Substitutions in a nanobody designed against a CsbD family protein

The target was a CsbD family protein from Chloroflexota: MADHSLRDRIQGDWKQLSGSVHHEWSKLTRDDVGQIKGNVEILAGKIQERYSVTEAEASKQIEQWISTFQAYKAKQTNSDPSSES

The starting nanobody, numbered sequentially along the chain, was: QVQLVESGGGLVQPGGSLRLSCVDSRSLIAGSTSNWYRQAPGKERELVAALTILGNTYYADSVKGRFTISRDNAKNTVYLQMRDLKPEDTAVYYCNLRPIDDNAPDPWGQGTQVTVSS

All structures and changes in binding were predicted by computer, and none was measured in the lab.

The first variant carried G31→K, D101→E and D102→N, and its predicted binding fell below that of the starting design, which remained the template. Originally, binder G31 grazed target T68, binder D101 hydrogen-bonded and packed with target Y72, and binder D102 lay against target G19. The variant could not be placed reliably, so no new contacts explained the loss.

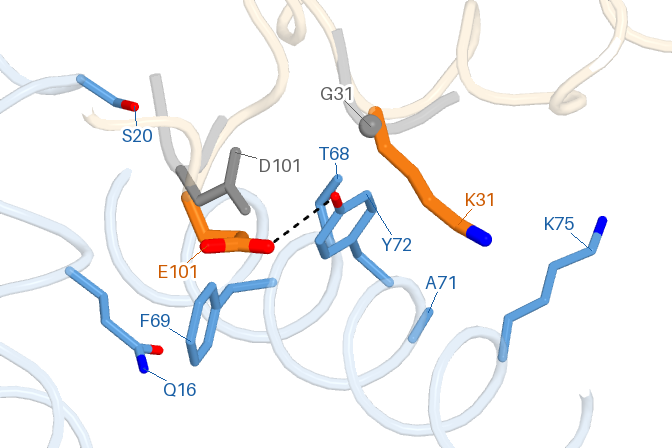
D101→E and G31→K near target Q16, T68 and Y72, with old side chains gray, new ones orange and target residues blue. In every panel, a dashed line is a polar contact in that particular model; the description keeps to bonds found in a majority of the models.

T52→H and D101→N on the binder sent predicted binding far below the template's. Binder T52, in CDR2, had rested against target E24 and hydrogen-bonded to it. A histidine ring may be too large for that spot, but the model settled on no convincing complex, and the change at 101 could also have contributed.

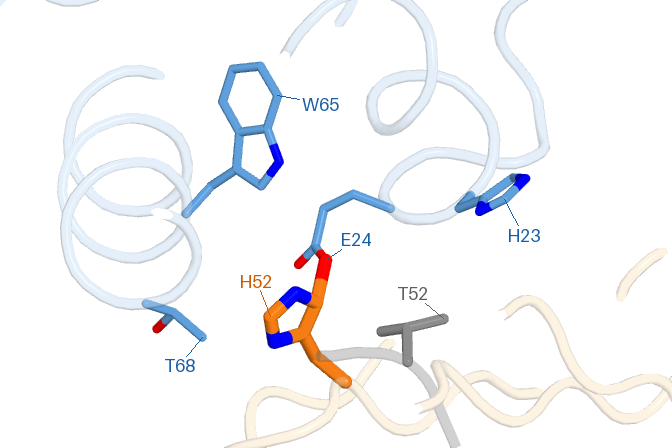
T52→H with target H23, E24, W65 and T68.

A variant with S27→N and G31→N was predicted to perform like the template, which was kept. The nanobody adopted a different pose. Binder S27 had made a backbone hydrogen bond to target K75, whereas neither of the new CDR1 asparagines held a lasting contact, so the contacts did not account for the tie.

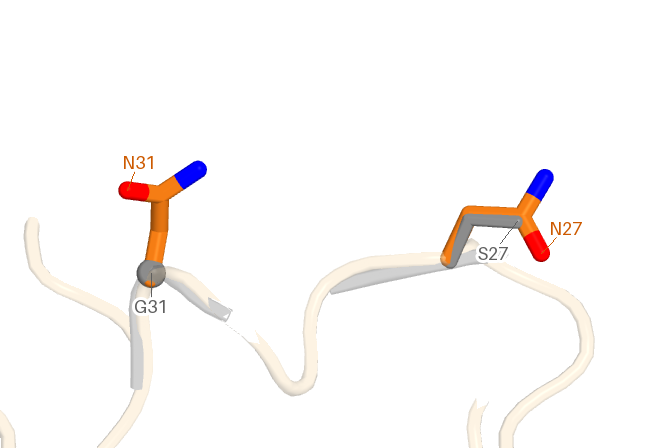
S27→N and G31→N, with the old binder laid onto the new pose.

With A30→E and P99→V, modelled binding came out stronger, and this variant became the template. Binder E30 only brushed target T68, as alanine had, and binder V99 sat against target Y72, as proline had. The differences lay elsewhere: binder D102 gained packing and a main-chain hydrogen bond with target Q16, plus a bond to the target S20 backbone. Binder L28 left target Y72, and binder I100 lost its backbone bond to target S20. Removing proline may have let CDR3 settle differently, though neither substitution was tested alone.

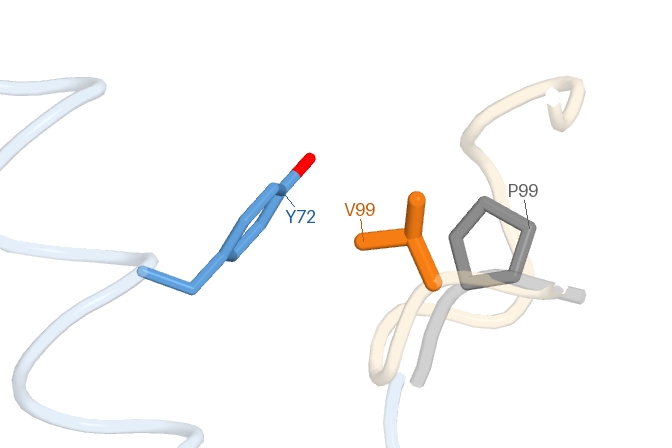
P99→V beside target Y72.

For the variant with R98→E and I100→F, the prediction was a large loss of binding relative to the template. Binder R98 had leaned on target H23, and binder I100 had nestled among target L17, W65, T68 and F69. No dependable pose emerged. Reversing the charge at 98 or forcing a rigid ring into that largely hydrophobic patch could each have been responsible.

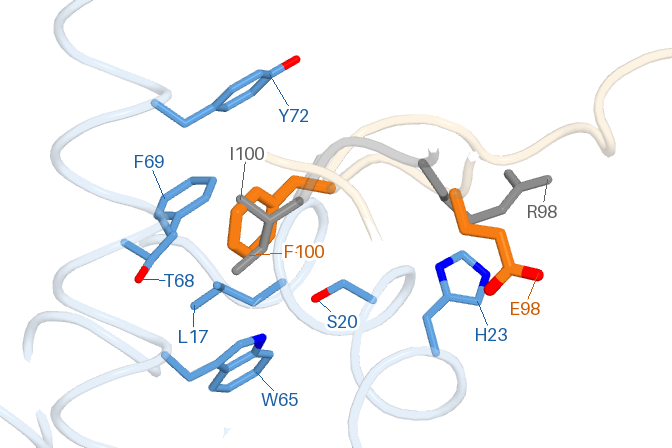
I100→F and R98→E with target H23, W65, T68 and F69.

G31→L, Y58→K and D102→G raised predicted binding far above the template's, and all were carried forward. Binder L31 now packed against target T68 and Y72, supplying a nonpolar surface that glycine lacked. Binder K58 skimmed target S26, where tyrosine had made no stable contact. Binder G102 gave up the aspartate's contacts along target L17 to G19 but still bonded through its backbone to target Q16 and S20. Binder L28, T33 and D101 also gained packing with target K75, H23 and Q16, respectively. Filling the space at 31 plausibly helped, although its share was not isolated.

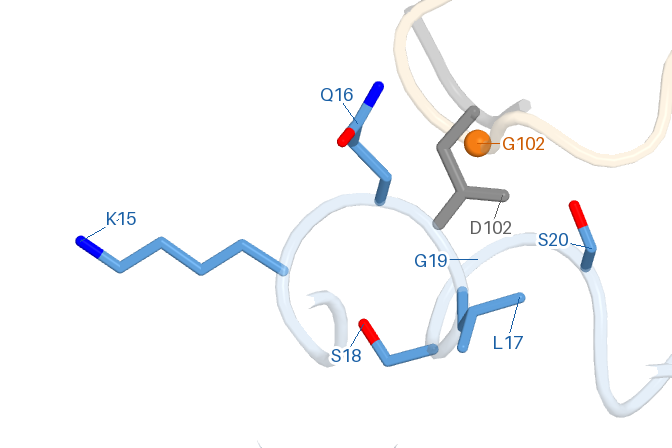
D102→G beside the target stretch from K15 to S20.

Given L54→I and G102→E, the binder was predicted to underperform the template by a wide margin. Binder I54 kept the backbone bond to target E24, but its packing shifted from E24 to target W25. Binder E102 reached the backbone of target G19 and lost the bond to target S20, while neighbouring binder D101 let go of target Q16. Branching nearer the backbone at 54, or a long side chain at 102, may have disturbed the fit of its loop.

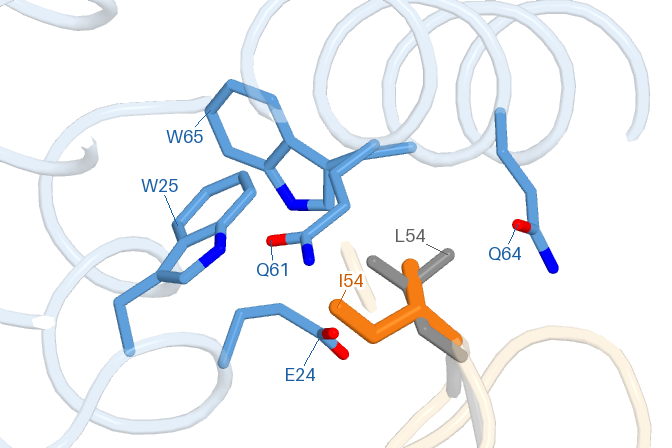
L54→I among target E24, W25, Q61 and Q64.

With S27→Q and D101→I, computed binding came out far weaker than the template's. Binder Q27 lost the backbone bond to target K75 and scarcely met that residue. Binder I101 packed against target Q16 and F69, but a hydrocarbon side chain could not reproduce the aspartate's hydrogen bonds to target Q16 and Y72. A bulky nonpolar group may sit poorly beside those polar partners.

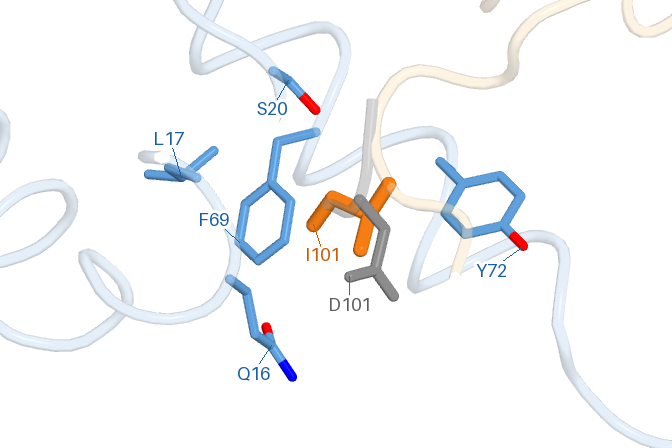
D101→I with target Q16, F69 and Y72.

The variant with L31→Y and N56→K showed a gain in predicted binding and became the template. Binder Y31 spread its ring over target A71, Y72 and K75, further along the helix than leucine had reached. Where asparagine had hardly touched target E24, binder K56 formed a salt bridge with it and hydrogen-bonded to target Q61, a natural role for a long, positive side chain. Binder L28 regained target Y72 and binder T33 bonded to the target H23 backbone, although binder S27 lost its bond to target K75. Either substitution could have driven the gain.

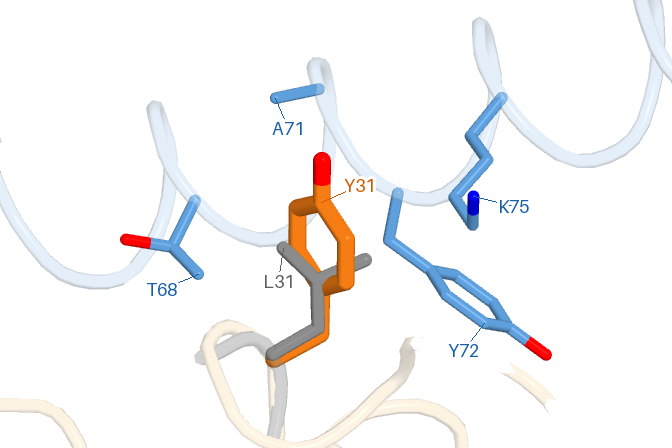
L31→Y with target T68, A71, Y72 and K75.

Y31→F and K56→I brought predicted binding down from the template's level. Binder F31 preserved the tyrosine's packing and added target T68. Binder I56, however, lost the salt bridge to target E24 and the hydrogen bond to target Q61. That made the missing lysine the likelier cause, without excluding a role for the tyrosine hydroxyl.

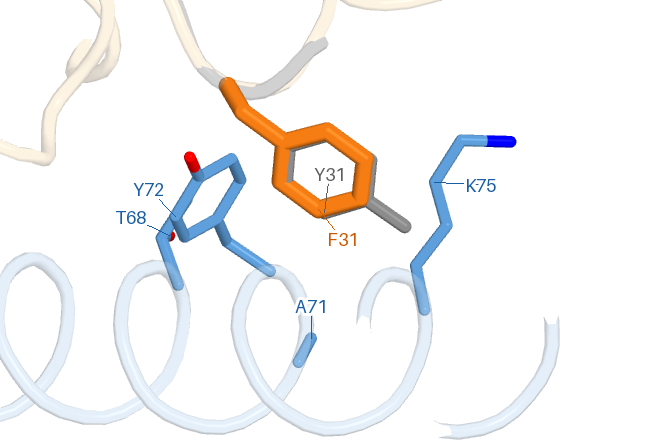
Y31→F with target T68, A71, Y72 and K75.

Assessed with Y31→I and T33→Y, the binder underperformed the template in the prediction. Binder I31 contacted target T68 and Y72 but no longer A71 or K75. Binder Y33 traded the threonine's bond to the target H23 backbone for packing on target S20, H23 and E24 and hydrogen bonds to target E24 and W65. Meanwhile binder V99 lost its hold on target S20 and Y72, suggesting that the new ring made its contacts at the expense of part of CDR3.

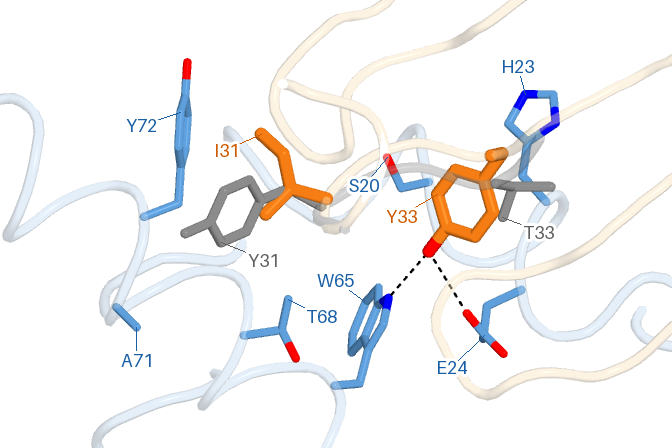
T33→Y and Y31→I with target H23, E24, W65, T68 and Y72.

With R26→S and D101→G, expected binding came out about equal to the template's, and the substitutions were not kept. Binder position 26 stayed at the fringe of target K75. Binder G101 lost the aspartate's hydrogen bonds and packing with target Q16 and Y72, and its backbone bonded to target S20 in place of binder V99 and I100. The aspartate thus seemed dispensable here, perhaps offset by new packing of binder Y31 on target T68 and binder I100 on target L17.

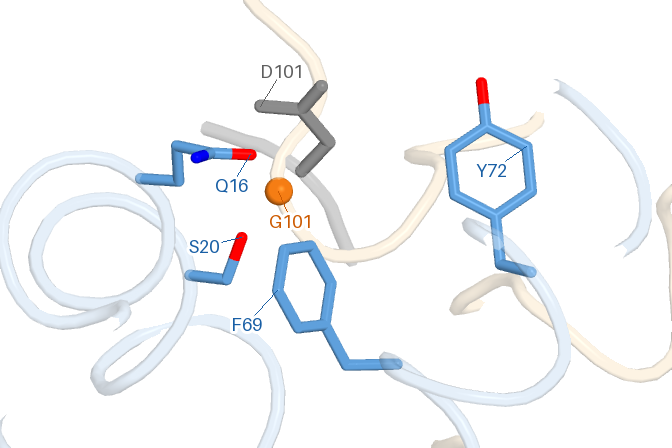
D101→G with target Q16, S20, F69 and Y72.

For T52→R with L54→Y, the computed result was a large loss of binding against the template. Binder R52 bonded to the backbone of target E24 but lacked the threonine's packing. Binder Y54 abandoned target E24 and Q61, packing and hydrogen-bonding with target Q64 and T68, and binder K56 lost its links to target E24 and Q61 as well. The larger side chains probably prevented CDR2 from closing around the glutamate.

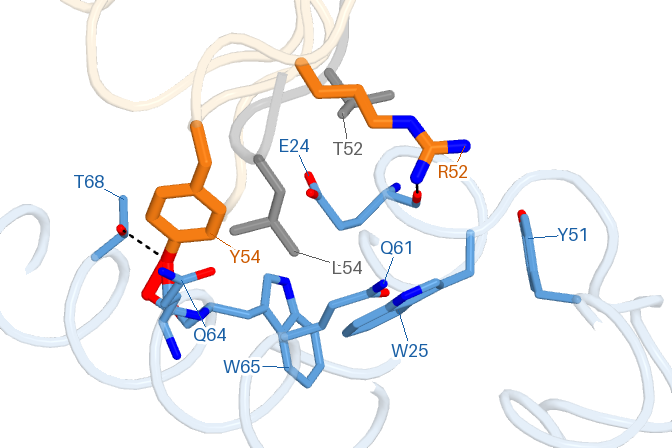
L54→Y and T52→R with target E24, Q61, Q64 and T68.

I53→L, L54→P and K56→R left predicted binding far below the template's. The backbone bonds from binder positions 53 and 54 to target E24 disappeared, as did the bond from binder T52. Proline has no amide hydrogen to offer a carboxylate, which may explain part of this. Binder R56 still reached target Q61, but bonded to the backbone of target E24 instead of forming the salt bridge, so keeping the charge did not preserve the interaction.

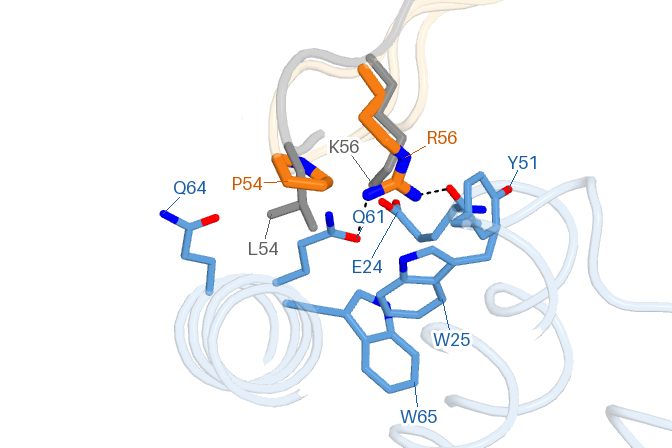
K56→R and L54→P with target E24, W25, Q61 and Q64.

A binder carrying L54→E and R98→K was predicted to fall short of the template. Binder E54 retained the backbone bond to target E24, but put a negative charge close to target E24 and E57, where leucine had been neutral. Binder T52 also lost its bond to target E24. Since binder K98 lay against target H23 as arginine had, repulsion at 54 seemed the better explanation.

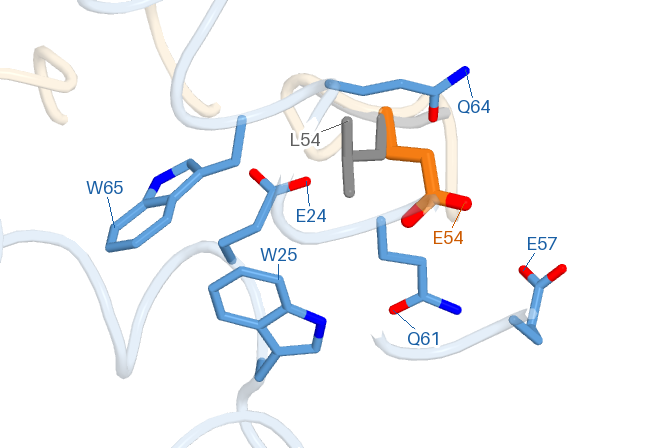
L54→E with target E24, E57 and Q61.

With I53→W and V99→L, modelled binding came out much weaker than the template's. Binder W53 kept the backbone bond to target E24 but exchanged packing on target T68 for target S20, H23, E24 and W65. Binder L99 made only glancing contact with target S20 and Y72, which valine had engaged, and binder G102 lost its bond to target S20. The indole may have intruded on space that CDR3 needed.

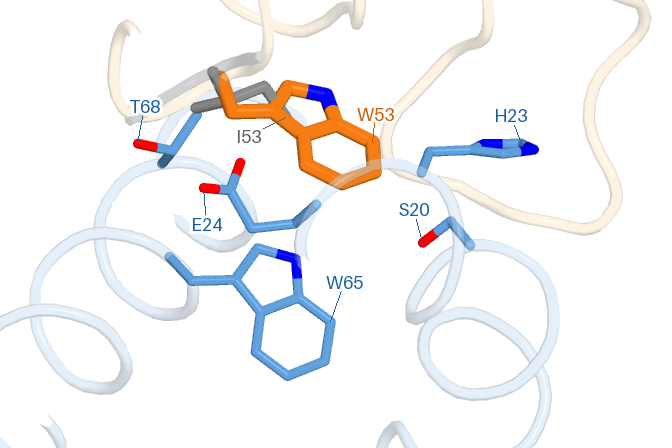
I53→W with target S20, H23, E24, W65 and T68.

The variant combining T33→R, L54→P and K56→L gave a large predicted loss relative to the template. Binder R33 maintained the bond to the target H23 backbone. Binder P54 still packed against target E24 but could not donate the backbone bond, and binder L56 swapped the salt bridge and hydrogen bond for packing on target W25, Y51 and Q61. Binder T52 lost its bond to target E24 too. Nonpolar contact appeared to be a poor replacement for polar partners around that carboxylate.

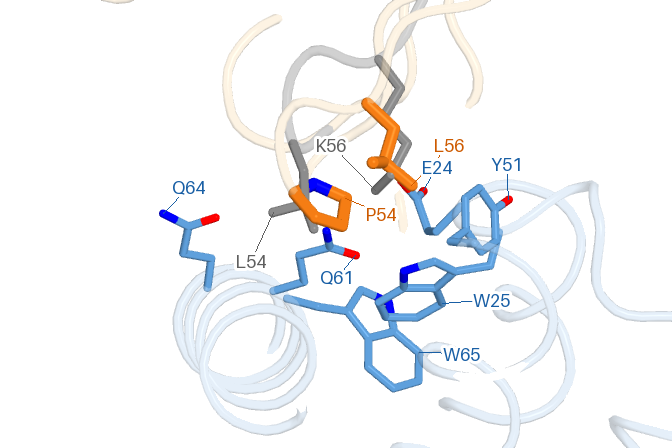
L54→P and K56→L with target E24, W25, Y51 and Q61.

Y31→G, T33→L and G102→Q lowered predicted binding sharply from the template's. Binder G31 lost the ring's packing on target A71, Y72 and K75, and binder L33 rested on target H23 without the hydrogen bond. Binder Q102 made no persistent contact where glycine had bonded to target Q16 and S20. With both CDR1 and CDR3 loosened, no single substitution could be blamed.

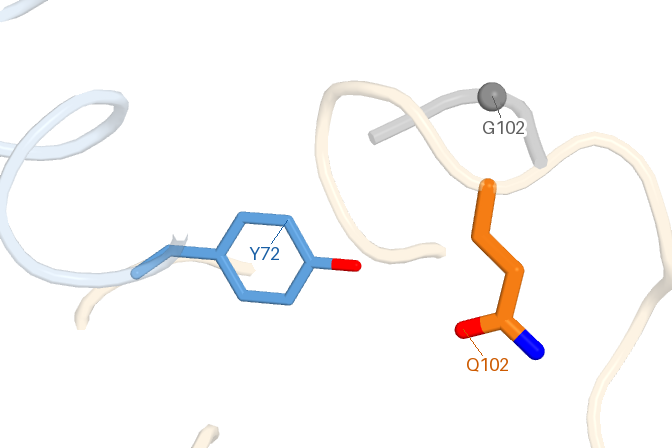
G102→Q with target Y72, the old binder laid onto the new pose.

The best design overall carried A30→E, G31→Y, N56→K, Y58→K, P99→V and D102→G. Its interface was modelled with confidence, and it was predicted to bind far better than the starting nanobody.

Its sequence was: QVQLVESGGGLVQPGGSLRLSCVDSRSLIEYSTSNWYRQAPGKERELVAALTILGKTKYADSVKGRFTISRDNAKNTVYLQMRDLKPEDTAVYYCNLRVIDGNAPDPWGQGTQVTVSS

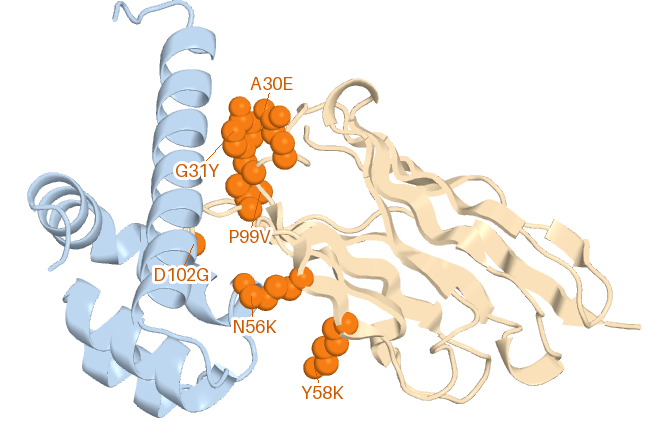
The whole final complex, with the target pale blue, the binder pale orange and the side chains that differ from the start as orange spheres.

Taken together, the predictions favored a binder that surrounded target E24 with CDR2: a small hydroxyl side chain at 52, backbone hydrogen bonds from I53 and L54, and a lysine at 56 linking target E24 and Q61. On the target helix running through T68 to K75, they favored a large hydrophobic or aromatic residue at binder 31, with tyrosine in the best design and binder L28 alongside. Target H23 was held by binder T33 and R98. Further into CDR3, the preferred arrangement had binder V99 on target Y72, the aliphatic binder I100 against target W65, T68, F69 and Y72, and glycine at binder 102, with the loop's backbone bonding to target Q16 and S20. Binder D101 added hydrogen bonds, although a variant with glycine there did about as well.

The predictions disfavored variants with bulkier residues at binder 33, 52, 53 or 100, proline, an acid or the other replacements tried for leucine at 54, a nonpolar residue at 56, or a long side chain at 102. Because substitutions always came in groups, these position-by-position preferences remained inferences. Several large side chains made new contacts in variants that nonetheless fared worse, so the predictions favored added packing where it left the hydrogen bonding around target E24 and S20 largely intact.